The antibody is modelled to cover a surface formed by helices and the loops beside them on Gll1679 protein, a bacterial protein. It combines a greasy patch, a small group of acids and a run of arginines. Every structure described here, and the direction of every change in binding, is computed, and no measurement has confirmed any of it.

The target, of which this may be one domain: MSSFVLDCSIAICWCIEDEATPQTDALLERLRDEGAIVPPLWYFELGNVLLQAERRGRLNAAQVSARLGLIAELPISSDEGRAARALHETLLLARGEKLTLYDAAYLELAMRRALPIATKDSALRAAALRVGVDVLPP

The starting antibody, heavy-chain and light-chain variable domains: VH: EVKLVESGGGLVKPGGSLKLSCAASGFTISNAVMSWVRQTADKRLEWVASIGRNGSTSYSGSVKGRFTISRDIARNILYLQMSSLRSEDTAMYYCAREGSDFVWFGYWGQGTLVTVSA VL: DVVVTQTPLSLPVSLGDQASISCRSSQSLFFSRLNNNLEWYLQKPGQSPKLLIYKVSNRASGVPDRFSGSGSGTDFTLKISRVEAEDLGVYYCFQEYQGTLTFGGGTKLEIK

Predicted starting complex, target first:
Amino acid sequence: MSSFVLDCSIAICWCIEDEATPQTDALLERLRDEGAIVPPLWYFELGNVLLQAERRGRLNAAQVSARLGLIAELPISSDEGRAARALHETLLLARGEKLTLYDAAYLELAMRRALPIATKDSALRAAALRVGVDVLPP
Amino acid sequence: EVKLVESGGGLVKPGGSLKLSCAASGFTISNAVMSWVRQTADKRLEWVASIGRNGSTSYSGSVKGRFTISRDIARNILYLQMSSLRSEDTAMYYCAREGSDFVWFGYWGQGTLVTVSA
Amino acid sequence: DVVVTQTPLSLPVSLGDQASISCRSSQSLFFSRLNNNLEWYLQKPGQSPKLLIYKVSNRASGVPDRFSGSGSGTDFTLKISRVEAEDLGVYYCFQEYQGTLTFGGGTKLEIK
């Protein structure tokens, strides 16, 4: 039971305090109540962002571990049963909307599940609007 | 309002030393990744050094071992100690602060000119 | 060793023309779309550089929508759909790859 597709760009705002906004805080509350779904690549993208924040000196190793612990307790589910279908459809969507494959993975999931997409990425927001997927925050 | 003001530039002979300062206002300097970026006469931009929020430092290969980035948190000042200066170090030196969304150089000062000439 | 090659070095245009600036990296940026940045900066005459584009395609606050960034892997492009006088200056691409910070050589946009 998930109410939106969660792009990693939103989750970063929950992990890094000075990136938070009232709008992203509201999405965290909605996530806690209703859950979110992600493509499997989401976990690697989140890990990469936290690792780069550590390397840049924004977080230390203990802070990264704490953020991972907090994320692990959130009601986020992974869309694992569609790997082969997701790749083919995702590639077609990336070509048609001129997205990276990684952006298209989020959009394909949103289209297939008929869910809004939560993202700060401008290319993904624009593509979502073109294909009729609602974008959060609006 | 974030404001960065560099000072300490000037004329120096090869092999000499110089310490640059960057006075920061509108934020606490330890809450941001801070950098020095230089611009040579041919208008090329080169990253020089950065200091993380936790105090970790990193340097470009061209200055490693010769330059030291540091900060005085109480005074809210970023420093660049330059030693063993060479003619290729002649540049306008900019102080820069990270932006939101992992932007590297969201805010820039006006620069301070360093000239290394025999 | 990361090499960032920016072309052209000089781009003369008439006002109202479309302009396109290329940035090519010796290293691919796969799996880095969220915090490994391909950024574009503009330095107008007599000013410090200012951010235009971050994370390949996101416009900084206050940047007009005639500016657009695109690209992936090793090849990135900044486009200006209709050049205005305020757009003149030197454009730089910038990337981070595994802790290495590299600027392109710059492209001077000038009126012809």
């Amino acid at each position: 039971m998930s109410s939106f597709v969660l792009d990693c760009s939103i989750a970063i705002c929950w992990c890094i305090e000075d990136e938070a906004t009232p709008q992203t805080d509201a999405l965290l509350e909605r996530l806690r109540d209703e859950g979110a779904i992600v493509p499997p690549l989401w976990y690697f993208e989140l890990g990469n962002v936290l690792l780069q924040a550590e390397r840049r000196g924004r977080l230390n190793a203990a802070q990264v571990s704490a953020r991972l612990g907090l994320i692990a307790e959130l009601p986020i589910s992974s869309d694992e049963g569609r790997a082969a279908r997701a790749l083919h459809e995702t590639l077609l969507l990336a070509r048609g909307e001129k997205l990276t494959l990684y952006d298209a993975a989020y959009l394909e999931l949103a289209m297939r599940r008929a869910l809004p997409i939560a993202t700060k990425d401008s290319a993904l927001r624009a593509a979502a609007l073109r294909v009729g997927v609602d974008v959060l925050p609006p | 309002e974030v404001k960065l003001v560099e000072s300490g530039g000037g004329l120096v002979k090869p092999g000499g030393s110089l310490k640059l300062s960057c006075a920061a206002s509108g934020f606490t300097i330890s809450n941001a990744v801070m950098s020095w970026v230089r611009q040579t006469a041919d208008k090329r931009l080169e990253w020089v050094a950065s200091i993380g929020r936790n105090g970790s430092t990193s340097y470009s290969g061209s200055v490693k071992g010769r330059f030291t980035i540091s900060r005085d948190i109480a005074r809210n000042i970023l420093y660049l100690q330059m030693s063993s200066l060479r003619s290729e170090d002649t540049a306008m030196y900019y102080c820069a602060r990270e932006g939101s969304d992992f932007v590297w150089f969201g805010y820039w000062g006006q620069g301070t000119l360093v000239t290394v000439s025999a | 060793d990361v090499v960032v090659t920016q072309t052209p070095l000089s781009l003369p245009v008439s006002l109202g023309d479309q302009a396109s600036i290329s940035c090519r990296s010796s290293q691919s940026l796969f799996f880095s779309r969220l915090n490994n940045n391909l950024e574009w900066y503009l330095q107008k005459p007599g000013q410090s550089p200012k951010l235009l584009i971050y994370k390949v395609s996101n416009r900084a606050s206050g940047v007009p929508d005639r500016f657009s960034g695109s690209g992936s892997g090793t090849d990135f492009t900044l486009k200006i759909s209709r050049v205005e006088a305020e757009d003149l200056g030197v454009y730089y691409c910038f990337q981070e790859y595994q802790g290495t910070l590299t600027f392109g050589g710059g492209t001077k946009l000038e009126i012809k």

Residues are numbered sequentially along each chain as shown, not by an antibody scheme. On the target, I12, I16, V49 and A53 supply the greasy patch, D18, E19 and E45 the acids, and R55, R56 and R58 the arginines. K120 and D121 lie in a loop at the same site. Each trial is compared with the working design, the best found so far.

## Trial 1: heavy-chain S100R

What heavy-chain S100R does to binding, relative to the starting antibody, is predicted to improve it, and it enters the working design. Residue 100 is in CDR-H3. The starting antibody has no reliable modelled placement, so the contacts of S100 are unknown. In the new model, the R100 side chain hydrogen-bonds to the backbone of the target's D18 and E19 and packs against E19, although it also sits near the like-charged K120. A positive side chain probably suits this acidic corner.

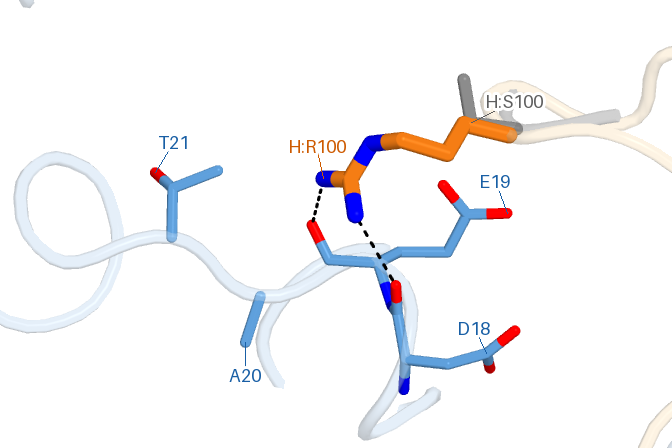
Heavy-chain S100R, with the old side chain in gray, the new one in orange and the target's D18, E19, A20 and T21 in blue. Each close-up shows one of several predicted models, with close polar atoms joined by dashes; the description keeps to bonds found in a majority of the models.

## Trial 2: heavy-chain N54D

Heavy-chain N54D is predicted to leave affinity for the target as it is, and the working design stays unchanged. In CDR-H2, N54 packs against the target's G57 and shares a backbone-to-backbone hydrogen bond with it. D54 only grazes G57 and N60. Elsewhere, light-chain N35 gains packing on the target's N48. The contact at G57 may therefore contribute little, though the gain elsewhere could also be masking a loss.

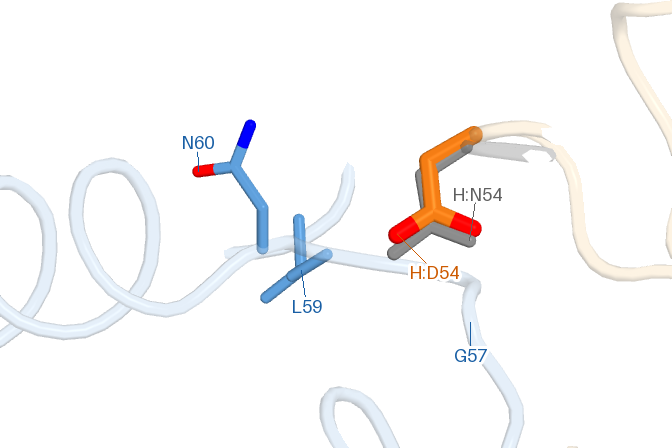
Heavy-chain N54D beside the target's G57, L59 and N60.

## Trial 3: heavy-chain R100D

With heavy-chain R100D, the interface is predicted to be much worse than that of the working design, which is kept. R100 hydrogen-bonds through its side chain to the backbone of D18 and E19 and packs on E19. With D100, the model no longer settles on a dependable placement, so no replacement contacts can be described. The likely reason is charge: an acid here would face the target's own acids.

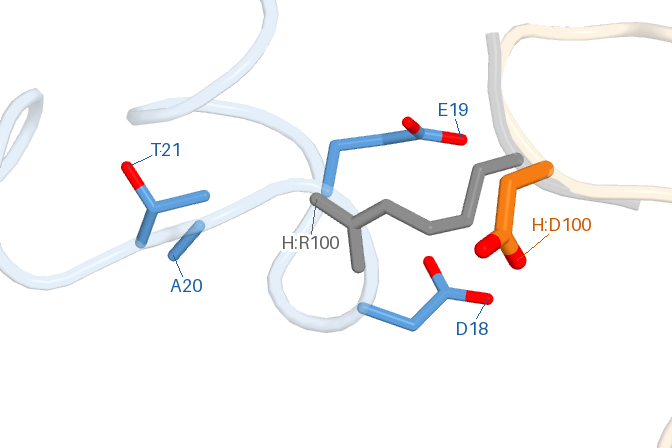
Heavy-chain R100D near the target's D18, E19, A20 and T21.

## Trial 4: heavy-chain G52Y and R53G

Carrying heavy-chain G52Y and R53G, the binder is expected to bind better than the working design, and both mutations are carried forward. In CDR-H2, G52 hardly reaches the target, whereas Y52 packs on R56. R53 makes a salt bridge with D18 and lies against the like-charged R58. G53 gives these up but forms a backbone-to-backbone hydrogen bond with R56. Heavy-chain E98 also gains a salt bridge with R56. An aromatic ring on an arginine is a plausible source of the gain, but the two mutations are not separated.

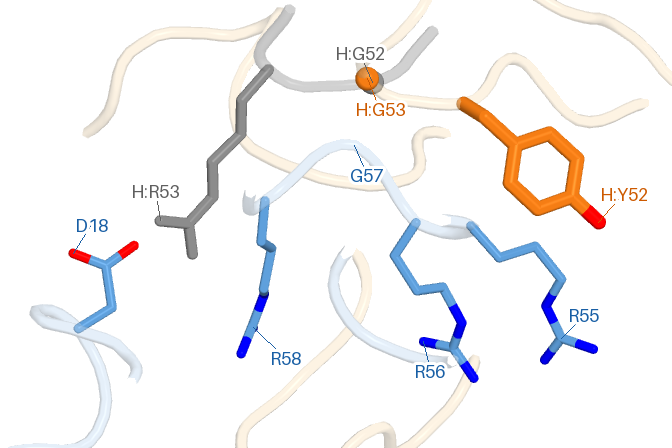
Heavy-chain G52Y and R53G with the target's D18, R55, R56, G57 and R58.

## Trial 5: heavy-chain I29N and R97S

The predicted effect of heavy-chain I29N and R97S together is to improve binding relative to the working design, and both are kept. I29, in CDR-H1, has no steady contact with the target, and N29 comes only marginally close to D18. R97, at the start of CDR-H3, makes a salt bridge with D18 that S97 cannot make. The contacts show a loss rather than a gain, so they do not explain the result, and neither mutation can be credited alone.

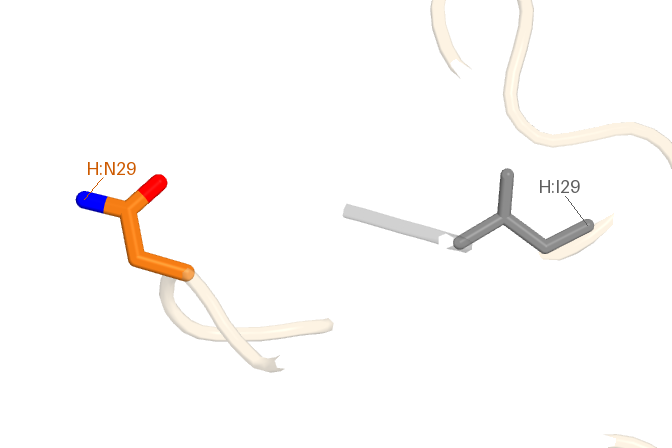
Heavy-chain I29N, with the old binder laid onto the new pose and no target residue close enough to be drawn.

## Trial 6: heavy-chain F102V

Heavy-chain F102V is predicted to weaken affinity for the target severely, and the working design stands. F102, in CDR-H3, packs on the target's I16, V49, Q52, A53 and R56, and its backbone hydrogen-bonds to R56. With V102, no dependable placement emerges. Valine is greasy too, but smaller and without a ring, so it probably fills this patch poorly.

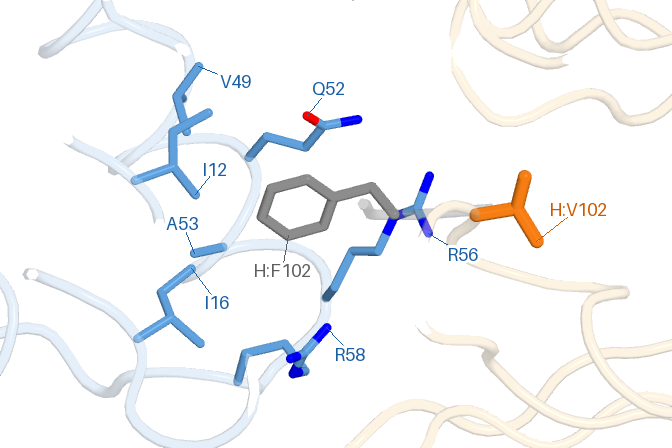
Heavy-chain F102V, with the variant laid onto the earlier design's pose, near the target's I12, I16, V49, Q52, A53, R56 and R58.

## Trial 7: light-chain R33M and L34K

For light-chain R33M and L34K, the interface is predicted to be about equal to that of the working design, which does not change. Both positions are in CDR-L1. R33 makes salt bridges with the target's D7, E45 and D103 and packs on E45, Y102 and Y106; M33 has no steady contact. L34 packs on C8, E45 and V49, while K34 packs on Y102. Heavy-chain R100 also moves out of K120's vicinity. So many lost contacts at so little predicted cost suggest that this edge of the interface carries little weight.

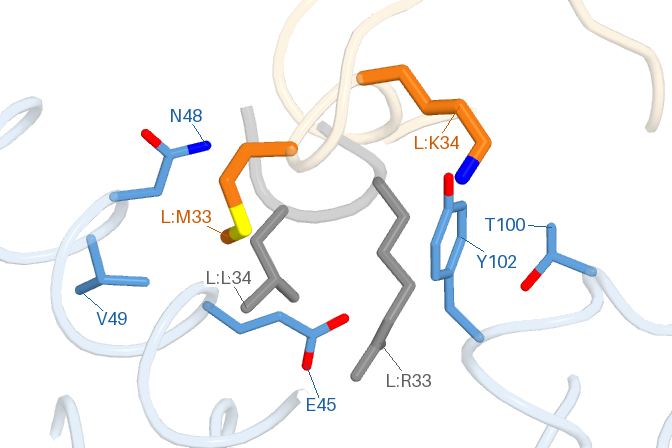
Light-chain R33M and L34K, with the old binder laid onto the new pose, near the target's E45, N48, V49, T100 and Y102.

## Trial 8: light-chain N35F

Carrying light-chain N35F, the binder is predicted to bind much like the working design, which is retained. N35, in CDR-L1, packs on the target's Q52, and F35 packs on both Q52 and V49. At the same time, heavy-chain F102 loses its packing on Q52, and heavy-chain R100 is no longer near K120. The added greasy contact may simply be offset by the one lost.

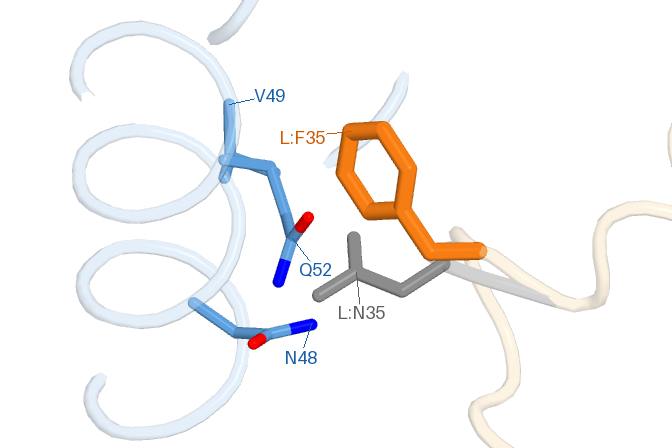
Light-chain N35F with the target's N48, V49 and Q52.

## Trial 9: heavy-chain D101E and F102H

Relative to the working design, heavy-chain D101E and F102H are predicted to reduce binding greatly, and neither is kept. In CDR-H3, D101 makes a salt bridge with the target's K120 and a backbone hydrogen bond to E19, despite the like charge there. F102 covers I16, V49, Q52, A53 and R56. The double variant has no trustworthy modelled placement. Histidine is more polar than phenylalanine and probably suits the greasy patch less well, but the share due to D101E remains unknown.

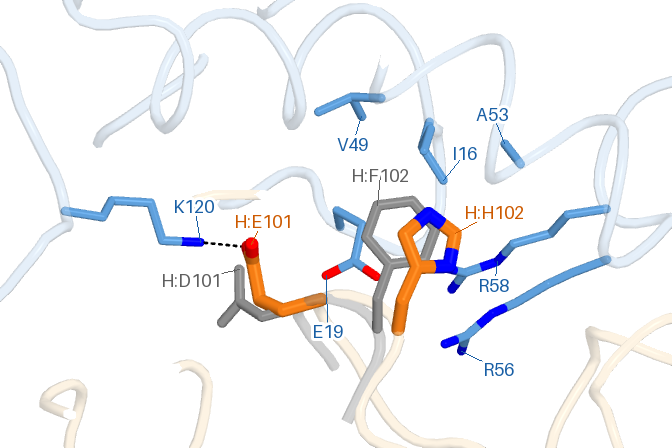
Heavy-chain D101E and F102H near the target's I16, E19, V49, A53, R56, R58 and K120.

## Trial 10: heavy-chain A32F

Heavy-chain A32F is predicted to improve affinity for the target, and it joins the working design. A32, in CDR-H1, has no steady contact with the target, whereas F32 packs on R58. Heavy-chain R100 also ceases to crowd K120. The likely benefit is an aromatic surface laid against an arginine that alanine is too small to reach.

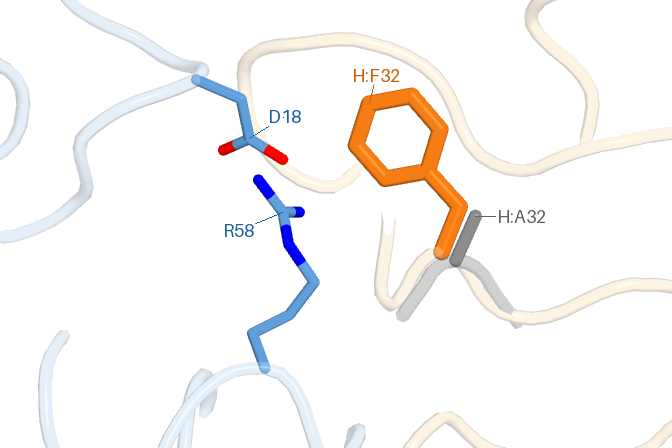
Heavy-chain A32F with the target's D18 and R58.

## Trial 11: heavy-chain S30N and S97R

The interface with heavy-chain S30N and S97R is predicted to be roughly equal to that of the working design, which is left as it was. Neither S30 nor N30, in CDR-H1, makes a steady contact. Nor does residue 97, as serine or as the restored arginine. The one gain is heavy-chain F32 packing on the target's D18, which appears to add little.

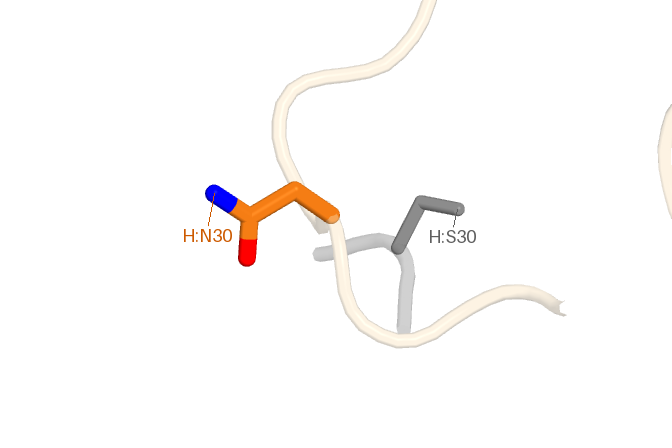
Heavy-chain S30N, with the old binder laid onto the new pose and no target residue close enough to be drawn.

## Trial 12: heavy-chain S30Y and Y52E

Carrying heavy-chain S30Y and Y52E, the binder is expected to bind far worse than the working design, so both are dropped. Residue 30 has no steady contact before or after. Y52 packs on the target's R56, and so does E52, while heavy-chain E98 gains packing on R58. The contact list does not account for so large a drop. Loss of the aromatic ring at 52 may matter, but S30Y cannot be excluded.

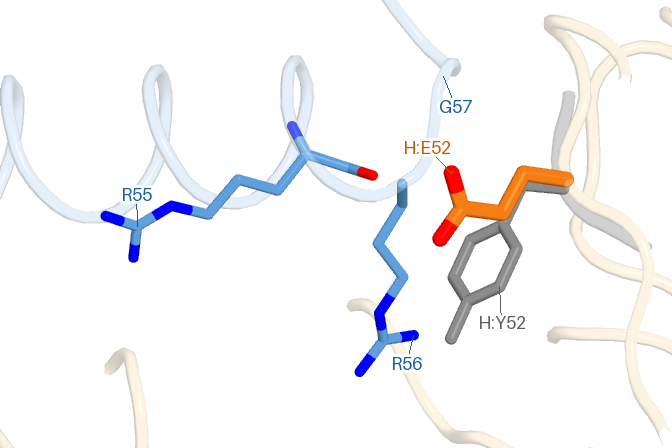
Heavy-chain Y52E with the target's R55, R56 and G57.

## Trial 13: heavy-chain G53V

What heavy-chain G53V does to binding, relative to the working design, is predicted to reduce it, and glycine stays. Both residues keep the backbone-to-backbone hydrogen bond with the target's R56. V53 adds packing on G57 and R58, but heavy-chain N31 loses its packing on R58. Extra bulk in this CDR-H2 position probably disturbs neighbouring contacts more than it helps.

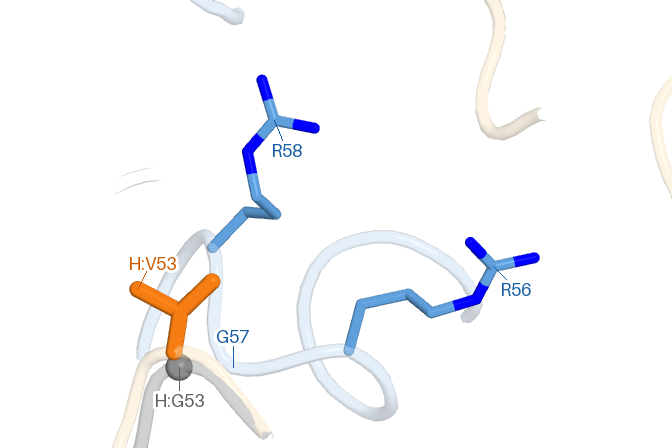
Heavy-chain G53V with the target's R56, G57 and R58.

## Trial 14: heavy-chain N29P and F102I

Heavy-chain N29P and F102I together are predicted to weaken affinity for the target, and the working design is unchanged. Residue 29 only skims D18 in either form. I102 keeps the backbone hydrogen bond and packing at R56 but loses F102's contacts with I16, V49, Q52 and A53. Several small contacts appear elsewhere, while heavy-chain N54 loses its packing on G57. Isoleucine, lacking the ring, probably covers the greasy patch less fully, though N29P may also contribute.

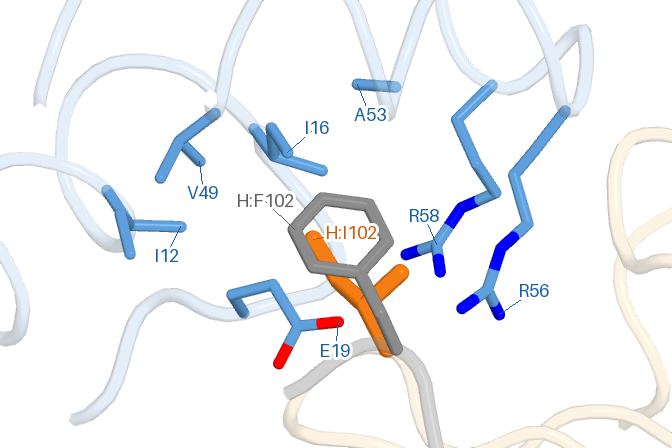
Heavy-chain F102I near the target's I12, I16, E19, V49, A53, R56 and R58.

## Trial 15: heavy-chain G53E and W104D

The interface with heavy-chain G53E and W104D is predicted to be far worse than that of the working design, which remains in place. G53 offers its backbone hydrogen bond to the target's R56, and W104, in CDR-H3, packs on the same arginine. With both replaced, no dependable placement remains. Losing the large aromatic W104 is a plausible cause, but the two mutations cannot be told apart.

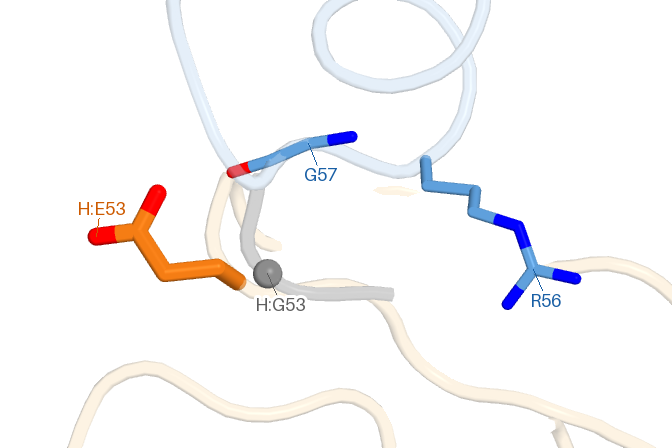
Heavy-chain G53E with the target's R56 and G57.

## Trial 16: light-chain F31D and R33S

Carrying light-chain F31D and R33S, the binder is predicted to bind about as well as the working design, which again stays. Both positions are in CDR-L1. Residue 31 has no steady contact in either form. In the current model R33 has none either, while S33 packs on the target's Y102. This small new contact seems to be worth little.

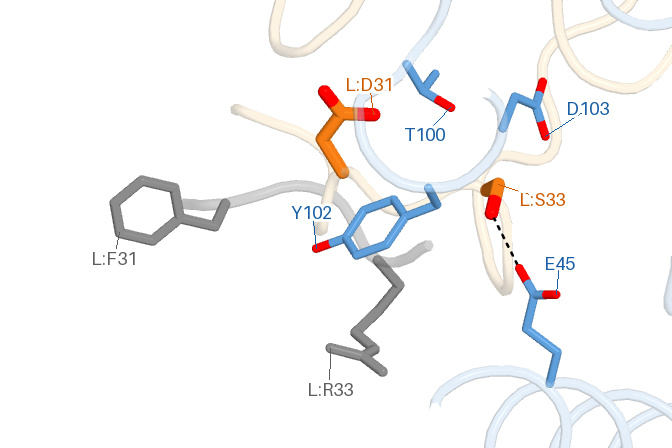
Light-chain F31D and R33S, with the old binder laid onto the new pose, near the target's E45, T100, Y102 and D103.

## The best design

The best design overall is the one reached in trial 10. It carries heavy-chain I29N, A32F, G52Y, R53G, R97S and S100R, and is predicted to bind far better than the starting antibody.

The final heavy-chain and light-chain sequences: VH: EVKLVESGGGLVKPGGSLKLSCAASGFTNSNFVMSWVRQTADKRLEWVASIYGNGSTSYSGSVKGRFTISRDIARNILYLQMSSLRSEDTAMYYCASEGRDFVWFGYWGQGTLVTVSA VL: DVVVTQTPLSLPVSLGDQASISCRSSQSLFFSRLNNNLEWYLQKPGQSPKLLIYKVSNRASGVPDRFSGSGSGTDFTLKISRVEAEDLGVYYCFQEYQGTLTFGGGTKLEIK

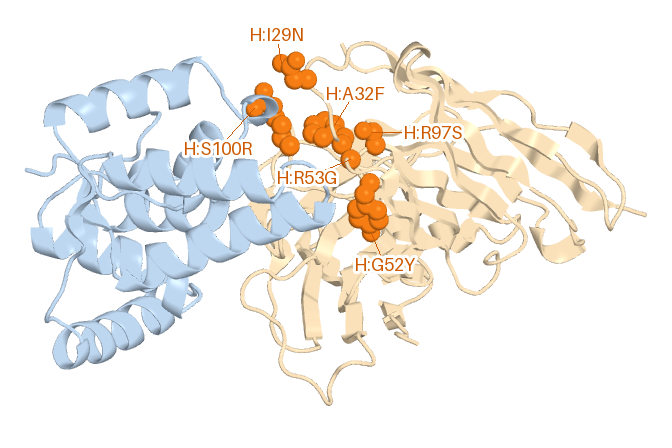
The whole final complex, with the target in pale blue, the binder in pale orange and the side chains that differ from the start as orange spheres.

## What this target wants from a binder

The predictions favor an interface carried by the heavy chain. At its center, position 102 needs phenylalanine against I16, V49, Q52, A53 and R56. Valine alone is predicted to be far worse, and histidine and isoleucine also fare badly, though each came with a second mutation.

Position 100 favors arginine, which reaches the backbone beside the target's acids; serine and especially aspartate are predicted to be worse. An acid here is the clearest thing to avoid.

Around R56 and R58, aromatic side chains look useful. Phenylalanine at 32 is supported by a trial of its own. Tyrosine at 52 and tryptophan at 104 are supported only by paired mutations. Position 53 favors glycine: valine alone is predicted to be worse, while arginine and glutamate were compared only in pairs. E98 and D101 form salt bridges with the arginines and K120 respectively, but E98 was never varied and D101 only alongside F102.

The light-chain CDR-L1 appears tolerant, since the changes tried at 31, 33, 34 and 35 leave predicted binding about the same. Its CDR-L2 contacts, from N58 and R59 to D121 and S122, remain untested.